User: The target is a bacterial polymerase nucleotidyl transferase domain-containing protein, possibly just one domain of it: MVTSPLLDIEAIRRACERFGVERLRVFGSVLTDRFDPETSDVDFLVTFRPERENLFHDYFDLKFELERIVGRGVDLVVERSVKNPFFKASAFGGAQDLYAA

The starting nanobody is: EVQLVESGGGLVQPGRSLTLSCAASGFTSDNNDMGWYRQAPGKQRELVAAIDDDYISYADSVKGRFTISRDNAKNSIYLQMNSLRPEDTALYYCARAVFYDGRGTLVWGQGTQVTVSS

Co-folded model of the target and the binder:
């Protein structure tokens, strides 16, 4: 389980509910000892509920809110829209769940 | 490269109306998702209205007062703002979403100022 002070789980849950998230995972350096609390971005994978897939602004509003919560840049990736098979294999295999509806 | 040019801002009295326009120029992709954001002094930039294929969304604070529309022939969106209030005072930005391989970027205009004051 990811236990990091910048990942305020309750705030993340509220953001996910507000913006129609089905599943949110974290991947990348935040899961490793190489994460730099001063400089590293936080990488998220998101799946939106099907009725929300056509509302582009939920993506950006969620991204802005996650940046506010973690206090730094966020790389927000929509899981169902990733086409690169190499990225899928590397990112999805190591990602850890933070929220599931 | 897409460029966005807003117009129509100004100083108006409470209860009056304004129409904002945003024209998109340059290369346009298949993704025509556009919207209006605003930023009041000392506050975060917030969504006002968005138009996304056949879907329209509004911030709760503007529902029933503001109407977004699109003219595809002119590559433009509009924001009709009725019953303006002092709290609507802000710099209004047109934005266009561009998505690639799971990631999105907003392209912003320079903004047009709306001031609602007696």

How does it sit?

Reply: The nanobody's CDR3 supplies most of the contacts. Its Ala97, Phe99 and Leu106 cover an aromatic helical patch formed by target Phe56, Tyr59, Phe60 and Phe64. Binder Asp101, Gly102 and Gly104 make hydrogen bonds, and binder Arg103 forms a salt bridge with target Asp75. CDR2 lies against target Asn54 through His57.

Numbering runs sequentially along each chain, without an antibody scheme. All structures and outcomes are computed rather than measured, with each effect coming from a comparison of how modelled interfaces score.

User: What does Gly35Arg do in the binder's CDR1?

Reply: Predicted affinity is about the same. Glycine only grazes target Phe56, whereas arginine hydrogen-bonds to that residue's backbone and rests against both it and Phe60. Binder Tyr55, however, loses contact with target Asn54. The added contacts bring no net benefit, so the starting design remains the incumbent, the best so far.

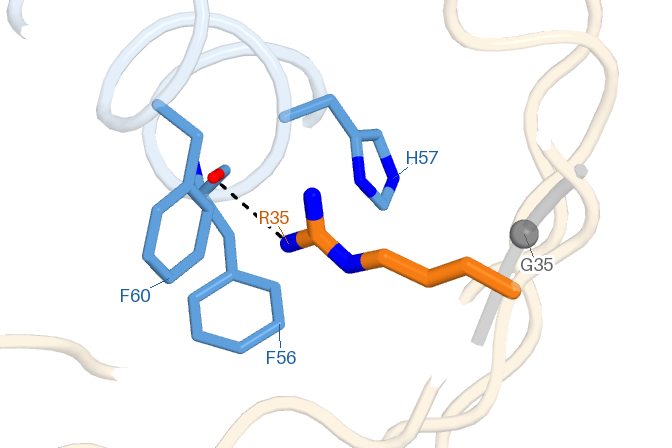
Gly35Arg beside target Phe56, His57 and Phe60, with the old side chain gray, the new one orange and target residues blue. These views use one predicted model apiece and draw its polar contacts as dashes; the text goes by what most predictions agree on, which may be fewer bonds.

User: What about Phe99Trp with Thr105Arg, both in CDR3?

Reply: This variant is predicted to bind better and becomes the incumbent. Trp99 lies against target Tyr59 and Phe60, as phenylalanine does, but gives up Phe56. Either residue at 105 only brushes target Phe60. Binder Asp101 picks up target Val82, while the contact of binder Tyr55 with target Asn54 and the bond from binder Gly102 to target Ser81 disappear. The larger ring may suit the aromatic patch, but this pair alone cannot assign credit.

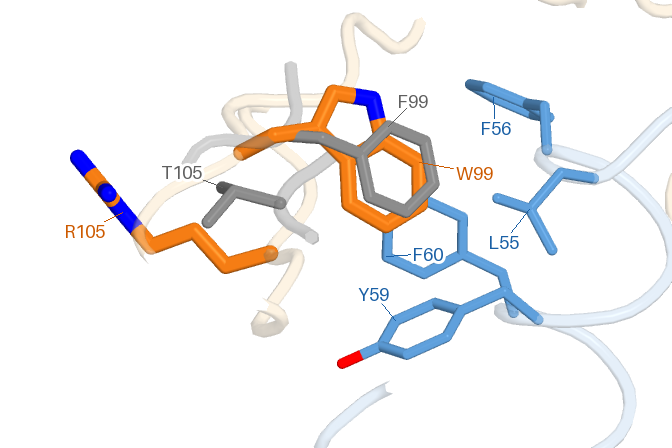
Phe99Trp and Thr105Arg with target Leu55, Phe56, Tyr59 and Phe60.

User: And Trp99Phe together with Gly104Ala?

Reply: That is a large predicted loss. In the incumbent, Trp99 meets target Tyr59 and Phe60, and the backbone of binder Gly104 hydrogen-bonds to that same tyrosine. The variant has no reliable placement, so its contacts cannot show which substitution is responsible.

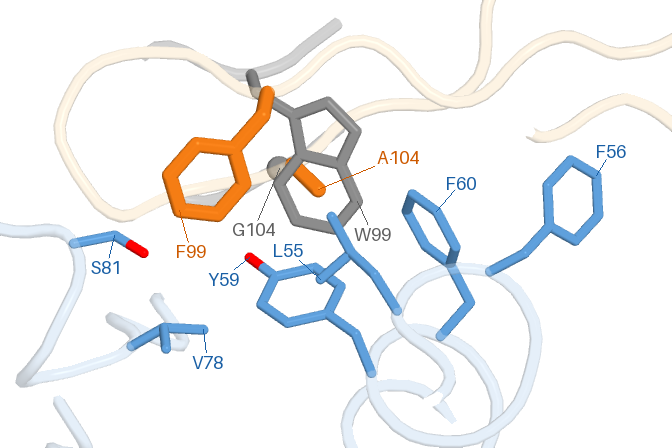
Trp99Phe and Gly104Ala near target Tyr59, Phe60, Val78 and Ser81.

User: How does Gly104Trp fare on its own?

Reply: It is predicted to bind far worse. Glycine's backbone bonds to target Tyr59, but with tryptophan the binder cannot be placed with confidence. The loop may lack room for a side chain here, or need a backbone shape that glycine adopts most easily.

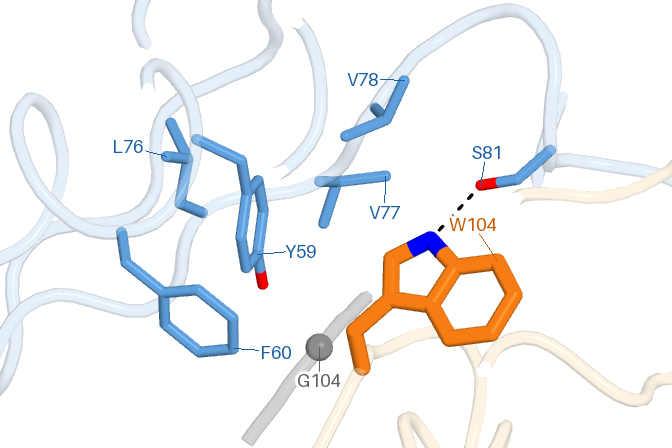
Gly104Trp among target Tyr59, Phe60, Leu76, Val77 and Val78.

User: What happens with Ser57Ala in CDR2?

Reply: The two designs are about level by the score. Serine touches target Asn54 and hydrogen-bonds to His57, while alanine, lacking the hydroxyl, hardly reaches the histidine. Binder Ala50 and Tyr55 gain contact with target His57 and Asn54 respectively, and binder Tyr37 and Leu106 lose some aromatic packing. The hydrogen bond seems dispensable, though the incumbent keeps serine.

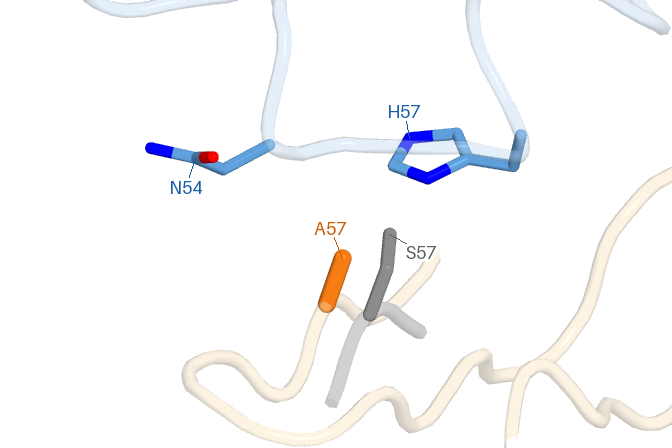
Ser57Ala next to target Asn54 and His57.

User: And Asp30Ser in CDR1?

Reply: There is no clear change in predicted affinity. Neither residue holds a steady contact with the target, which probably explains why the charge matters little. Binder Leu47 and Trp99 gain contact with target Phe56 and Leu55 respectively, to no evident advantage.

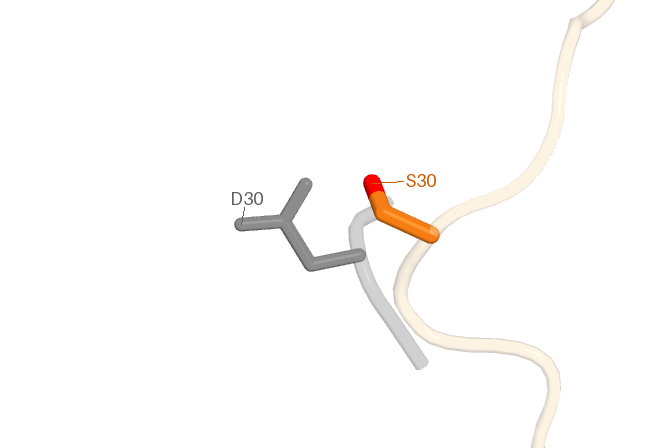
Asp30Ser, with no target residue near enough to draw.

User: What comes of combining Gly104Ala and Arg105Thr?

Reply: The variant is far inferior by the score. Ala104 retains the backbone bond to target Tyr59 and adds packing against Tyr59 and Phe60, but binder Trp99 loses its hold on target Phe60. Position 105 still only skims that ring. The new methyl group may displace the tryptophan, although this variant does not separate the two substitutions.

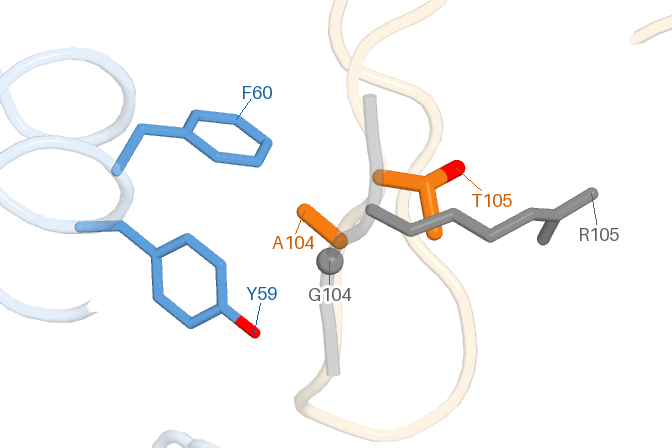
Gly104Ala and Arg105Thr beside target Tyr59 and Phe60.

User: How about Arg105Phe?

Reply: It is predicted to bind about as well as the incumbent. Arginine and phenylalanine both make only glancing contact with target Phe60, so an aromatic ring here apparently does not join the patch.

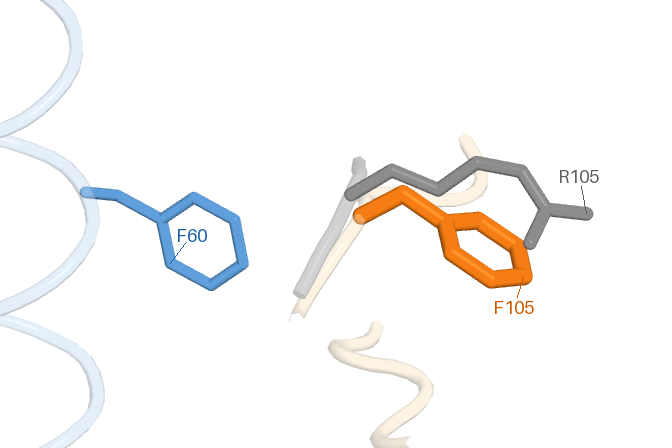
Arg105Phe near target Phe60.

User: What does Tyr55Gly do in CDR2?

Reply: Predicted affinity is higher, and Gly55 joins Trp99 and Arg105 in the incumbent. Tyrosine's packing against target Glu53 goes, while the backbone hydrogen bond to target Asn54 stays. Binder Leu47 now reaches target Phe56, and Trp99 reaches target Leu55. Removing the ring may let the binder settle against the helix, but the same two contacts appear with Asp30Ser, so they are not a full explanation.

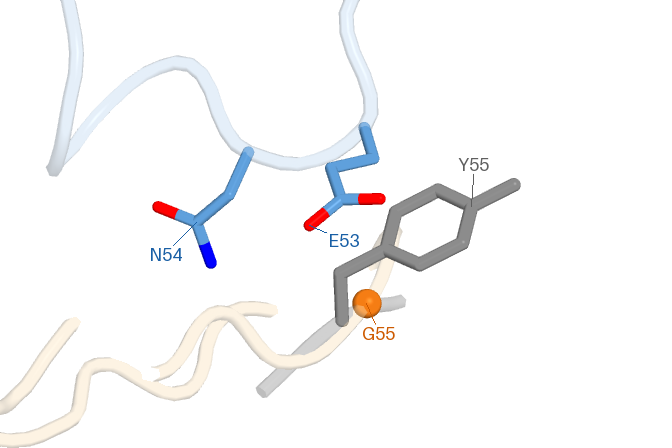
Tyr55Gly alongside target Glu53 and Asn54.

User: And Tyr100Asp in CDR3?

Reply: Predicted binding is essentially unchanged. Although its neighbours in the loop engage the target, position 100 makes no lasting contact as either tyrosine or aspartate. Tyrosine stays.

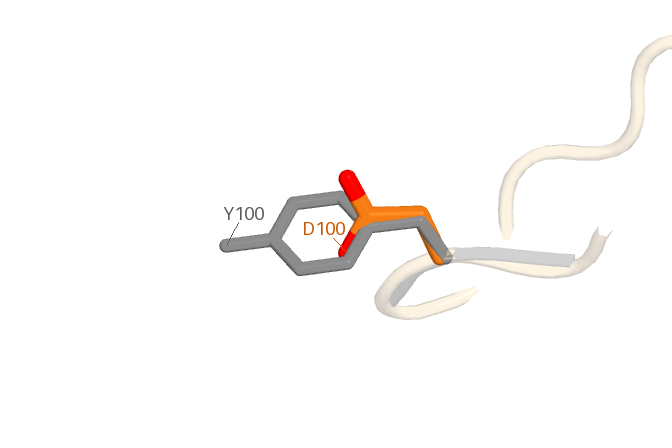
Tyr100Asp, with no target residue within drawing range.

User: What about Arg105Thr by itself?

Reply: It gives neither a predicted gain nor a loss. Both side chains scarcely touch target Phe60, and arginine is retained. Although Gly55 is now present, this reversal suggests that Trp99 drives the gain of the Phe99Trp and Thr105Arg pair, and that Gly104Ala drives the loss when paired with Arg105Thr.

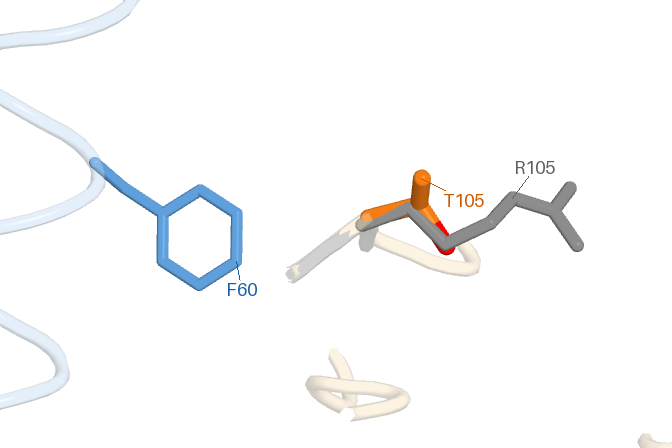
Arg105Thr beside target Phe60.

User: How does Gly102Asp in CDR3 turn out?

Reply: Predicted affinity is far lower. Aspartate keeps glycine's backbone-to-backbone bond with target Val78 and adds contacts with target Val77, Ser81 and Val82. However, neighbouring binder Asp101 loses its contact with target Val82 and its hydrogen bonds to the backbone of Lys83 and Asn84. Crowding, or repulsion between adjacent carboxylates, may push Asp101 off that target loop.

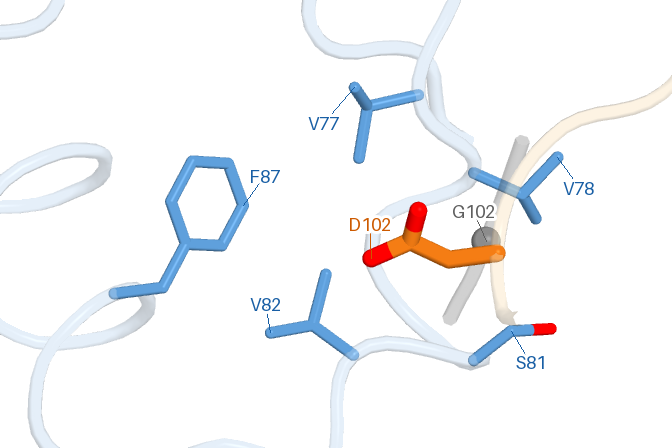
Gly102Asp among target Val77, Val78, Ser81, Val82 and Phe87.

User: What is the effect of Asp54Gly in CDR2?

Reply: By the score, it roughly ties with the incumbent. Aspartate and glycine each just graze target Glu53. Removing a negative charge near a glutamate could relieve repulsion, but the contact seems too marginal to matter.

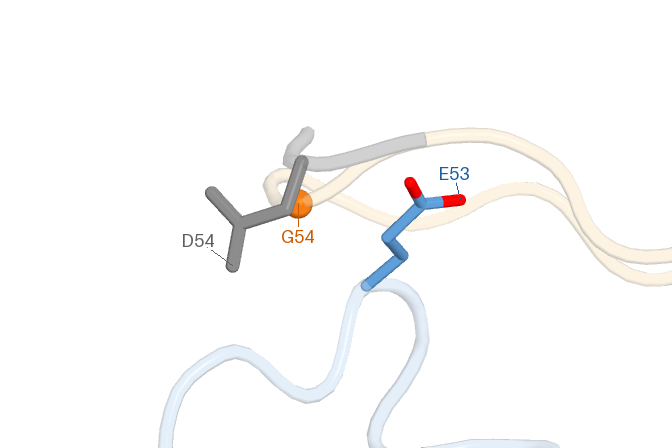
Asp54Gly near target Glu53.

User: And Asp54Gly combined with Tyr100Asp?

Reply: Predicted affinity again holds steady. Position 54 stays at the fringe of target Glu53, and position 100 still has no stable partner. A new backbone-to-backbone bond links binder Gly55 to target Glu53, but neither substitution is carried forward.

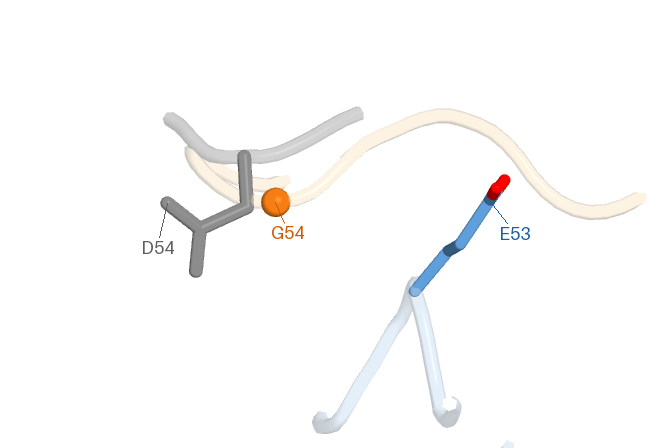
The Asp54Gly substitution of this pair, with target Glu53.

User: What about Trp99Val with Gly104Phe?

Reply: This variant is predicted to bind far worse. The incumbent's Trp99 covers target Leu55, Tyr59 and Phe60, and its Gly104 bonds to target Tyr59, whereas the variant yields no trustworthy binding arrangement. The result fits the other replacements of Gly104, though shrinking residue 99 may also contribute.

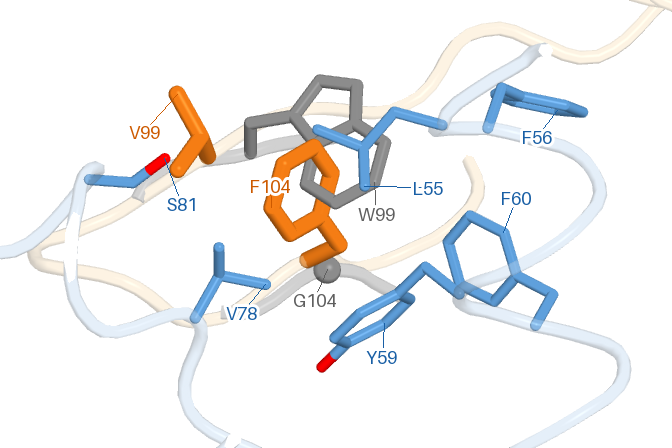
Trp99Val and Gly104Phe with target Leu55, Phe56, Tyr59 and Phe60.

User: How does Leu106Met in CDR3 compare?

Reply: It is a predicted loss. Leucine nestles against target Phe56, Phe60 and Phe64, while methionine misses Phe64. Binder Leu47 also loses target Phe56, and binder Gly55 loses its bond to target Asn54. Binder Ser57 trades packing against target His57 for a bond to Asn54, and Trp99 gains target Phe56. Branched leucine may fill this aromatic surface better than a flexible, unbranched chain.

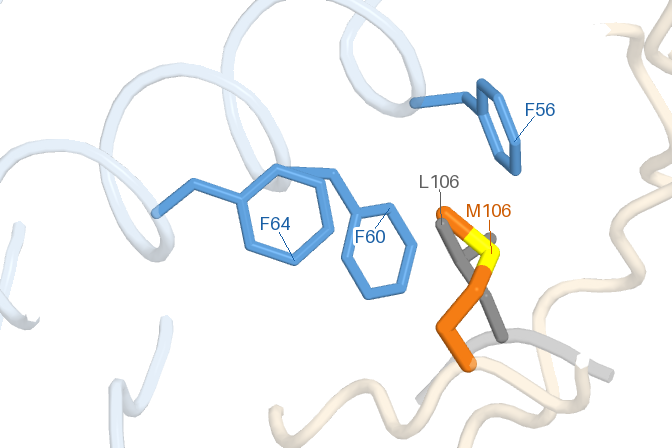
Leu106Met against target Phe56, Phe60 and Phe64.

User: And Ala95Leu, at the base of CDR3?

Reply: The variant is inferior by the score. Despite its size, leucine touches target Phe56 as faintly as alanine does. Binder Tyr37 loses that phenylalanine, and binder Trp99 exchanges target Leu55 for it. The added bulk may disturb nearby binder side chains without supplying useful packing.

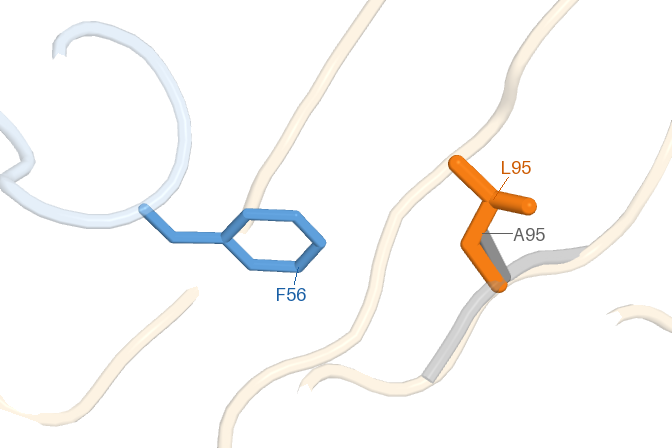
Ala95Leu near target Phe56.

User: Which design is best overall?

Reply: The incumbent carrying Tyr55Gly, Phe99Trp and Thr105Arg is predicted to bind far better than the start, with moderate confidence in its modelled interface. Its sequence is: EVQLVESGGGLVQPGRSLTLSCAASGFTSDNNDMGWYRQAPGKQRELVAAIDDDGISYADSVKGRFTISRDNAKNSIYLQMNSLRPEDTALYYCARAVWYDGRGRLVWGQGTQVTVSS

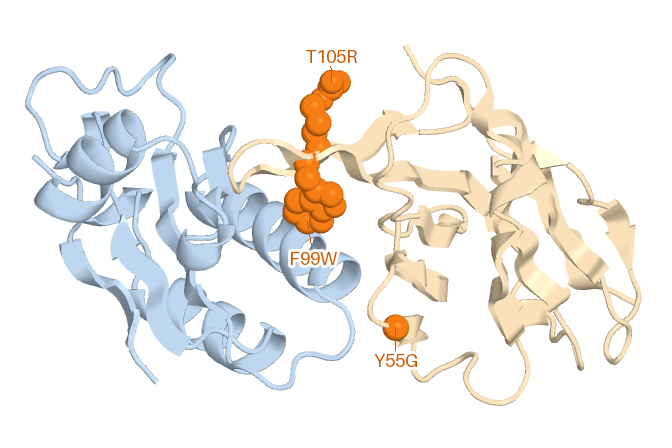
The whole final complex, with the target pale blue, the binder pale orange and side chains that differ from the start as orange spheres.

User: What does this target want from a binder?

Reply: The predictions favor hydrophobic cover for the target helix bearing Leu55, Phe56, Tyr59, Phe60 and Phe64. On the binder, that means tryptophan at 99 and leucine at 106, supported by Ala50, Ala97 and framework Tyr37 and Leu47. Polar contacts accompany this packing: binder Asp101 bonds to the backbone of target Lys83 and Asn84, and binder Arg103 pairs with target Asp75, though no variant replaces either.

They also favor glycine at binder positions 55, 102 and 104, where the backbone makes the hydrogen bonds. Binder positions 30, 35, 54, 57, 100 and 105 tolerate the substitutions tried. The changes to avoid are side chains at 104, aspartate at 102, leucine at 95 and methionine at 106. Extra contacts at one position can come with lower predicted affinity when its neighbours lose theirs.